Side-chain swaps in a minibinder against a Deinococcus MarR regulator

The target is a MarR-family transcriptional regulator from Deinococcus.

Target sequence: MRLTLRLARHFRQQLDEPLEQAVGLNIGEVLVLSAITEGCDTPSAVARRHSLPAPTVTRMVTKLAEAGLVRRVTDPDDLRRQRLQLTAQGEAKRLKTRESAQAIVHDSFGGLDPAQVRAALNALETLSTRLDLCAAPPVAPATHPVPSPALEARP

Starting minibinder sequence: RGLAEFKERLLRVYRSFMRQLRRAYGASPDEELEGEAGERFEEDMYFLMSFYLFLMFRFEYYMEQAQ

Nothing here rests on measurement: every structure and every outcome is a computed prediction.

Variant 1. The starting binder, the first incumbent, receives Gly2Asp + Val13Gln. Gly2, in the N-terminal loop, only grazes target Arg118, while Val13 in helix 1 rests against target Leu124 and Glu125. The modelled interaction gets weaker, and the swaps are dropped. Asp2 forms a salt bridge with Arg118, and Gln13 trades Leu124 for a hydrogen bond to target Ser128. Elsewhere, binder Arg19 loses its salt bridge to target Asp132. A polar amide may be a poor substitute for valine beside a leucine, although the two swaps cannot be judged separately.

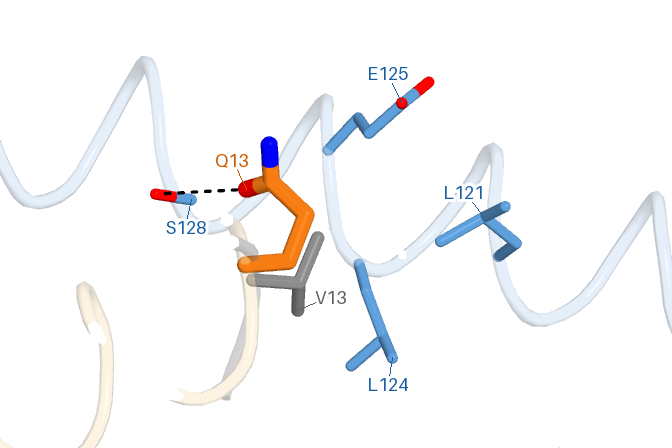
Val13Gln, with the old side chain in gray, the new one in orange, and target Leu121, Leu124, Glu125 and Ser128 in blue. Here and below, any dashes link polar atoms that lie close in one sampled model; the text goes by what most predictions agree on, which may be fewer bonds.

Variant 2. Arg15Tyr replaces a helix 1 residue that lies against target Arg49 and hydrogen-bonds to its backbone. The result is a weaker modelled interaction, so Arg15 stays. Tyr15 keeps both contacts, bonds to the backbone of target Arg48 and touches target Ser51. However, binder Leu11, Met18 and Met45 lose their packing with target Arg49, Leu52 and Thr56, respectively. The rigid ring may gain its contacts at the expense of the surrounding fit.

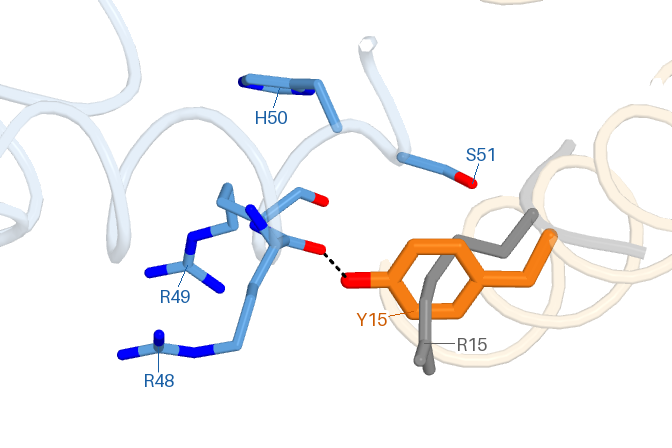
Arg15Tyr beside target Arg48, Arg49, His50 and Ser51.

Variant 3. Phe17Tyr + Arg23Phe alters helix 1, where Phe17 sits on target Leu124, Ser128 and Leu131, and Arg23 hydrogen-bonds to the backbone of target Ala135. The modelled interaction is essentially unchanged, and the incumbent stands. Tyr17 retains the packing and adds hydrogen bonds to the backbone of Leu124 and Ser128, whereas Phe23 finds no lasting partner. A gain may offset a loss, or neither change may matter much.

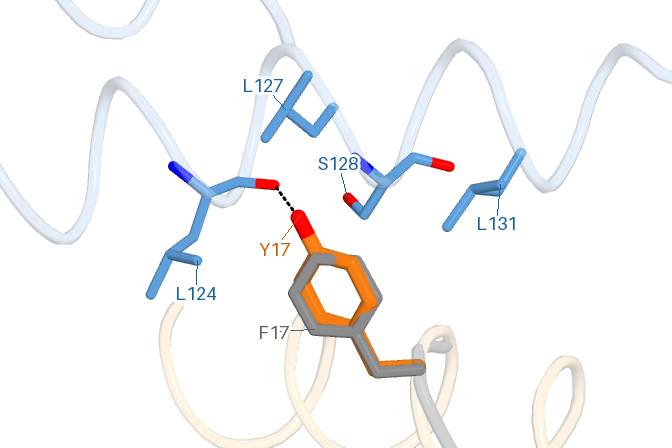
Phe17Tyr with target Leu124, Leu127, Ser128 and Leu131.

Variant 4. Lys7His + Glu60Asp changes both binder helices. Lys7 in helix 1 brushes target Glu38, and Glu60 in helix 2 forms a salt bridge with target Arg98. Little happens to the strength of the modelled interaction, and neither swap is kept. His7 has no stable contact, and the shorter Asp60 only skims target Arg98 and Gln102. The lost bridge may be dispensable because binder Glu64 also pairs with Arg98.

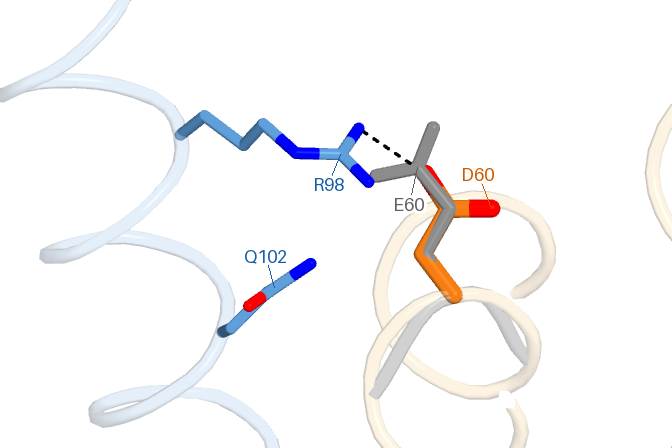
Glu60Asp near target Arg98 and Gln102.

Variant 5. Arg9Glu reverses a charge in helix 1. Arg9 lies against target Leu121, hydrogen-bonds to Asn122 and forms a salt bridge with Glu125, but also sits near the like charge of target Arg118. The modelled interaction holds level, and Arg9 remains. Glu9 has only a glancing contact with Leu121, while binder Arg12 takes over the bridge to Glu125. That replacement, perhaps with relief of the repulsion, could explain the tolerance.

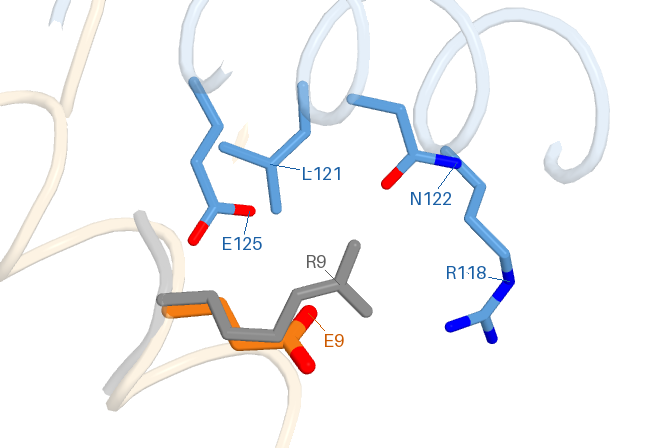
Arg9Glu with target Arg118, Leu121, Asn122 and Glu125.

Variant 6. Arg22Tyr falls late in helix 1, where the arginine leans on target Ser51. The modelled interaction gets stronger, and this variant becomes the incumbent. Tyr22 still packs against Ser51 and also hydrogen-bonds to its backbone. Packing shifts nearby: binder Met45 moves from target Thr56 to Pro53, and binder Met18 and Met49 leave target Leu52. The gain belongs to this single swap, plausibly because tyrosine offers a flat surface and a hydrogen-bonding group with less flexibility to lose than arginine.

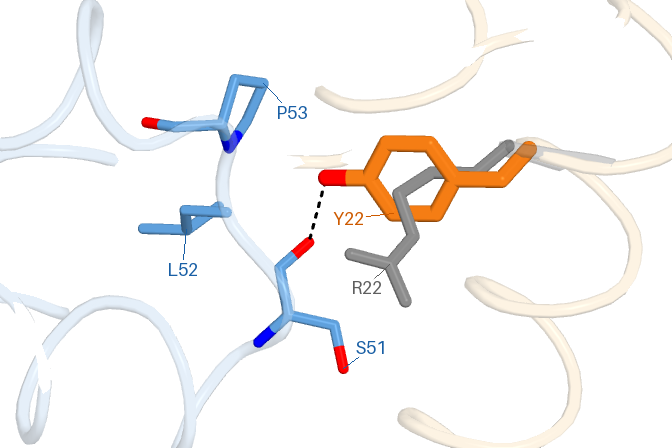
Arg22Tyr beside target Ser51, Leu52 and Pro53.

Variant 7. Glu31Arg + Arg58Ser pairs a swap in the connecting loop with one in helix 2. Glu31 grazes target Pro53 and Pro55, while Arg58 rests on target Val105 and hydrogen-bonds to the backbone of Leu112. No clear change in the modelled interaction follows, and the incumbent is retained. Both new residues make only marginal contact, but binder Tyr62 now touches target Gly111 and bonds to its backbone, which may compensate.

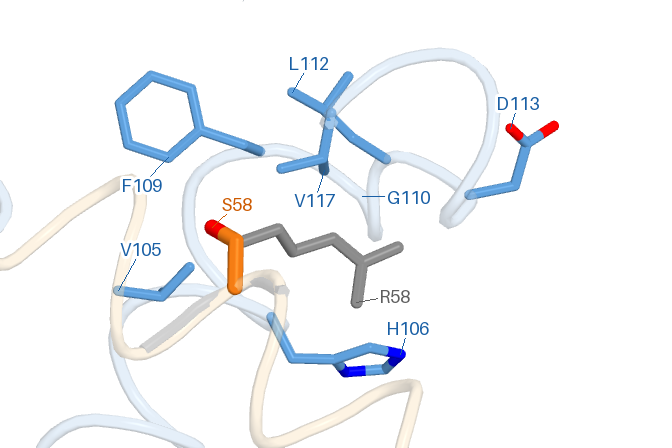
Arg58Ser among target Val105, His106, Phe109, Gly110, Leu112, Asp113 and Val117.

Variant 8. In Gln20Asn + Arg58Gln, the outgoing Gln20 of helix 1 packs against target Leu131, and Arg58 contacts target Val105 and the Leu112 backbone. The modelled interaction is about as strong as before, so both swaps are set aside. Asn20 hydrogen-bonds to target Asp132. Gln58 lies against Val105 and Leu112 and bonds to the backbone of target Gly110, suggesting that this target loop offers alternative partners to a polar side chain.

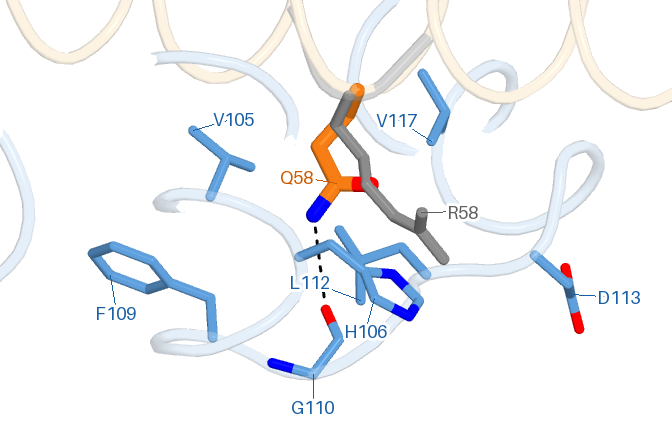
Arg58Gln with target Val105, His106, Phe109, Gly110, Leu112, Asp113 and Val117.

Variant 9. Phe17Tyr + Met18Tyr replaces neighbors in helix 1. In the incumbent, Phe17 covers target Leu124, Leu127, Ser128 and Leu131, and Met18 touches target Ser51. Together the swaps weaken the modelled interaction and are discarded. Tyr17 bonds to the Leu124 backbone but gives up Leu127 and Ser128, while Tyr18 spans target Ser51 and Leu52. Binder Tyr14 and Glu32 lose hydrogen bonds to target His50 and Thr56, respectively. Since variant 3 tolerates Tyr17, crowding at position 18 is a reasonable suspect, though that swap is never tested alone.

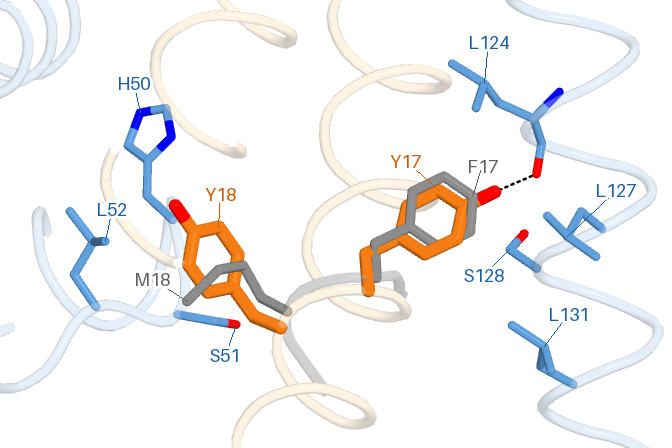
Phe17Tyr + Met18Tyr with target His50, Ser51, Leu52, Leu124, Leu127, Ser128 and Leu131.

Variant 10. Gln20Arg + Pro29Val changes the glutamine that rests on target Leu131 and a loop proline whose backbone hydrogen-bonds to that of target Ala54. The modelled interaction stays much the same, as does the choice of incumbent. Arg20 keeps the Leu131 packing and adds a bond to its backbone, without evident benefit. Val29 preserves the link to Ala54, presumably because a main-chain bond does not require the proline ring.

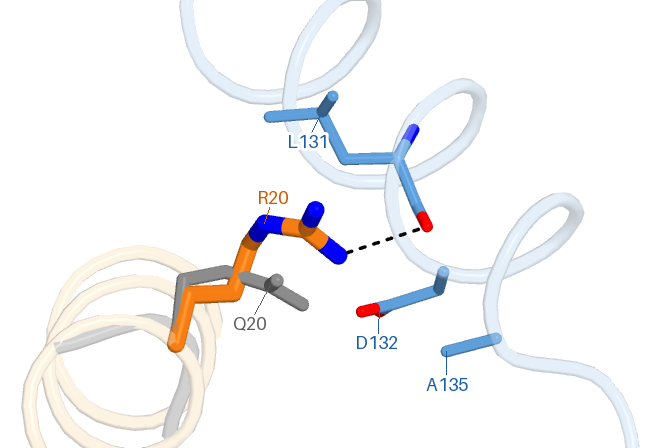
Gln20Arg near target Leu131, Asp132 and Ala135.

Variant 11. Phe54Leu + Tyr62Val replaces two aromatic residues of helix 2. Phe54 nestles among target Phe11, Val105, Phe109 and Leu112, and Tyr62 lies on target Pro114. This leaves the modelled interaction about level, and the pair is not adopted. Leu54 holds only the two phenylalanines, and Val62 still meets Pro114. Smaller hydrophobic side chains seem to preserve enough of the packing.

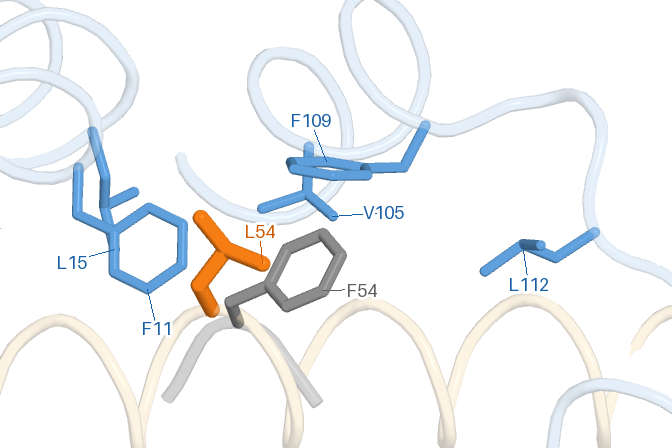
Phe54Leu among target Phe11, Leu15, Val105, Phe109 and Leu112.

Variant 12. Arg1Met + Tyr62Leu alters opposite ends of the binder sequence. Arg1 has no persistent target contact, and Tyr62 rests on target Pro114. A stronger modelled interaction results, and both swaps join Tyr22 in the incumbent. Met1 packs against target Arg118 and Leu121, and Leu62 against target Asp113 and Pro114. Binder Arg9 also no longer sits close to Arg118. Added nonpolar contact and reduced repulsion are plausible causes, but neither swap can be credited alone.

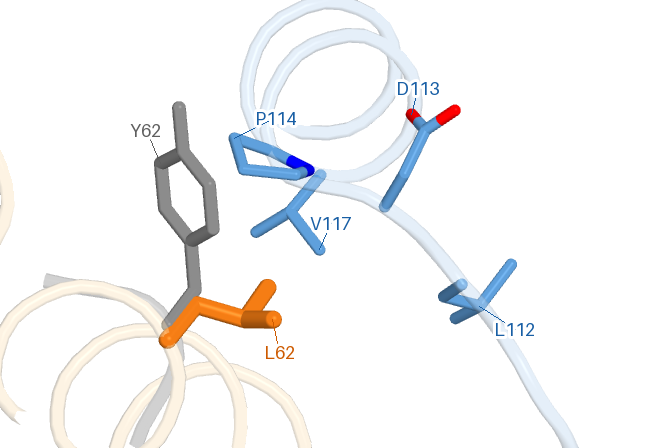
Tyr62Leu beside target Leu112, Asp113, Pro114 and Val117.

Variant 13. Phe51Val + Leu62Val shortens two helix 2 side chains. Phe51 touches target Phe11 and Leu124, and Leu62 touches target Asp113 and Pro114. The modelled interaction shows no real shift, and the incumbent continues. Val51 keeps only Phe11 and Val62 only Pro114, while binder Arg58 gains contact with target Val117. The reach to Asp113 therefore appears inessential, which hints at a role for Met1 in the preceding gain.

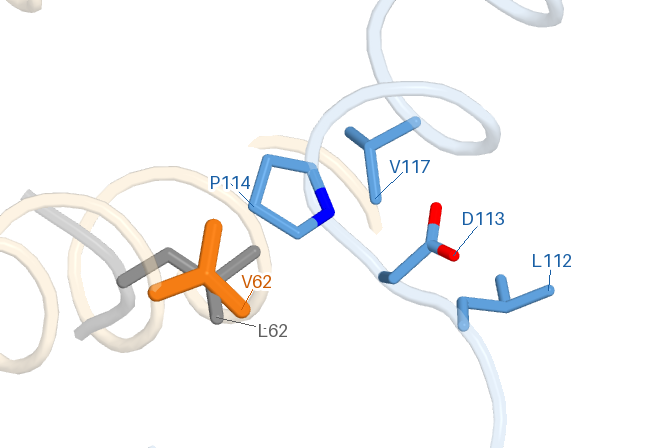
Leu62Val with target Leu112, Asp113, Pro114 and Val117.

Variant 14. Phe17Ala + Phe57Gln removes a ring from each helix. Phe17 lies across target Leu124, Leu127, Ser128 and Leu131, and Phe57 across target Arg98, Ala101 and Gln102. The strength of the modelled interaction hardly moves, and the incumbent keeps both rings. Ala17 makes no lasting contact, whereas Gln57 still reaches Ala101 and Gln102. The contacts do not explain why so much lost packing costs so little.

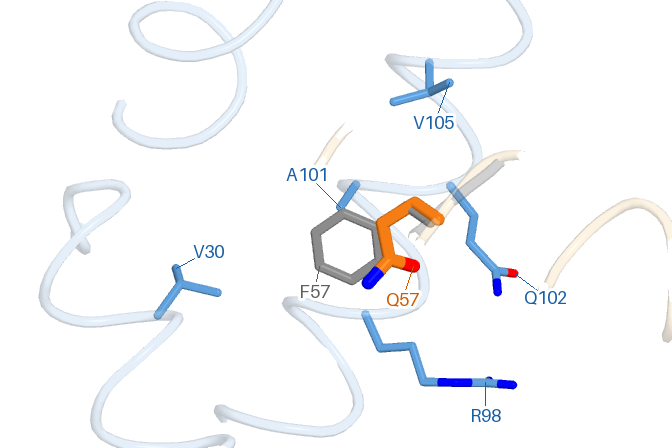
Phe57Gln near target Val30, Arg98, Ala101, Gln102 and Val105.

Variant 15. Phe54Met + Arg58Lys changes successive turns of helix 2. Phe54 contacts target Phe11, Val105, Phe109 and Leu112, while Arg58 touches Val105 and hydrogen-bonds to target His106 and the Leu112 backbone. The modelled interaction is comparable, and neither swap is carried forward. Met54, like leucine earlier, retains Phe11 and Phe109. Lys58 lies along Val105 and Phe109 and bonds to the latter's backbone. Preserving hydrophobicity at one site and a hydrogen-bond donor at the other probably limits the disturbance.

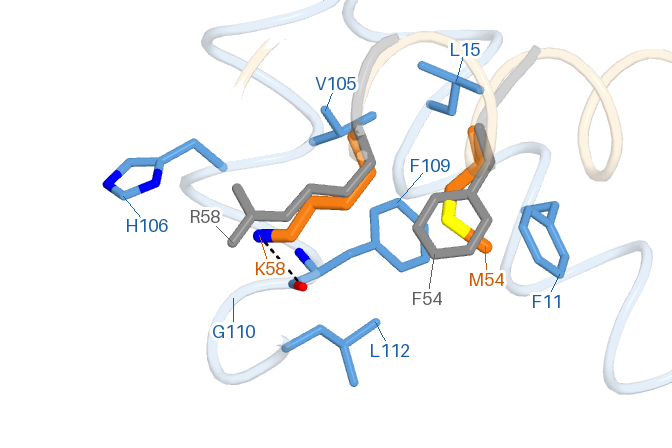
Phe54Met + Arg58Lys with target Phe11, Leu15, Val105, His106, Phe109, Gly110 and Leu112.

Variant 16. Arg40Lys + Leu53Ser also lies in helix 2. Arg40 has no regular target partner, and Leu53 fits against target Ile27, Val30 and Leu31. The modelled interaction gets neither clearly stronger nor clearly weaker, leaving the incumbent in place. Lys40 likewise lacks a partner, and Ser53 touches only Ile27. Neighboring binder residues may cover this hydrophobic patch well enough to absorb the loss.

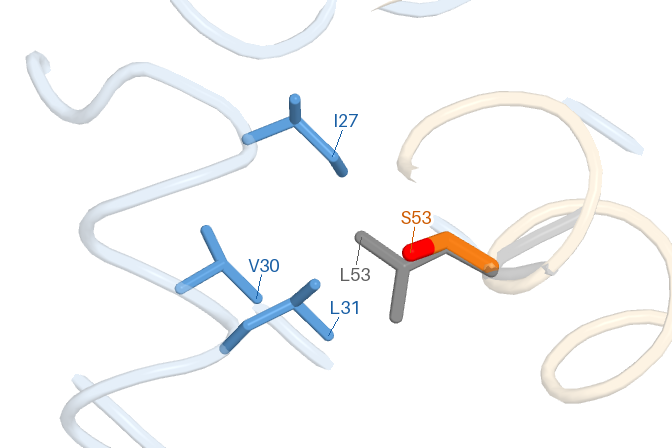
Leu53Ser beside target Ile27, Val30 and Leu31.

The best design overall is variant 12, which carries Arg1Met + Arg22Tyr + Tyr62Leu. Its modelled interaction is far stronger than that of the starting binder, and its interface is predicted with confidence.

Final sequence: MGLAEFKERLLRVYRSFMRQLYRAYGASPDEELEGEAGERFEEDMYFLMSFYLFLMFRFEYLMEQAQ

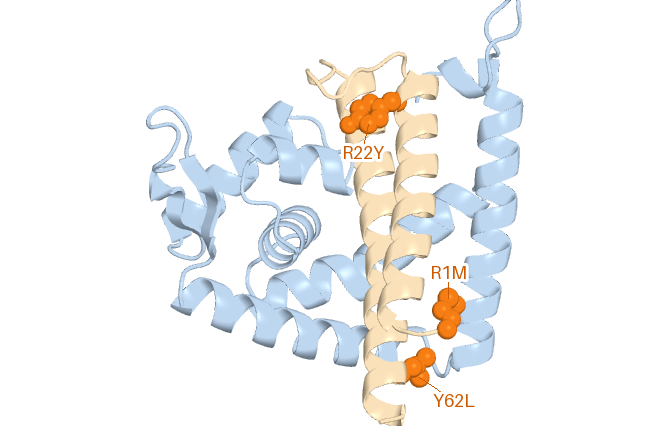
The whole final complex, with the target in pale blue, the binder in pale orange and the side chains that differ from the start as orange spheres.

Against this target, the predictions favor a broad hydrophobic interface with polar contacts around it. In binder helix 1, Phe6, Leu10, Val13 and Phe17 follow the target helix from Val117 to Leu131. In helix 2, Phe47, Phe51 and Phe54 gather around target Phe11, while Met49, Tyr52 and Leu53 meet target Leu31. Salt bridges join binder Arg9 and Arg19 to target Glu125 and Asp132, binder Glu32 to target Arg59, and binder Glu60 and Glu64 to target Arg98.

The clearest predicted preference is for tyrosine at binder position 22, where it both packs and hydrogen-bonds at target Ser51. Methionine at 1 and leucine at 62 are favored as a pair. In the combinations tried, positions 51, 54 and 62 accept smaller hydrophobic side chains, positions 9, 20 and 58 accept other polar ones, and even 17, 53 and 57 can shed packing, although these losses may not be tolerated all at once.

The predictions disfavor tyrosine at 15, Gly2Asp + Val13Gln, and adjacent tyrosines at 17 and 18. Each adds a hydrogen bond or salt bridge locally while established contacts disappear elsewhere, so a new polar contact is best judged together with its effect on the rest of the interface.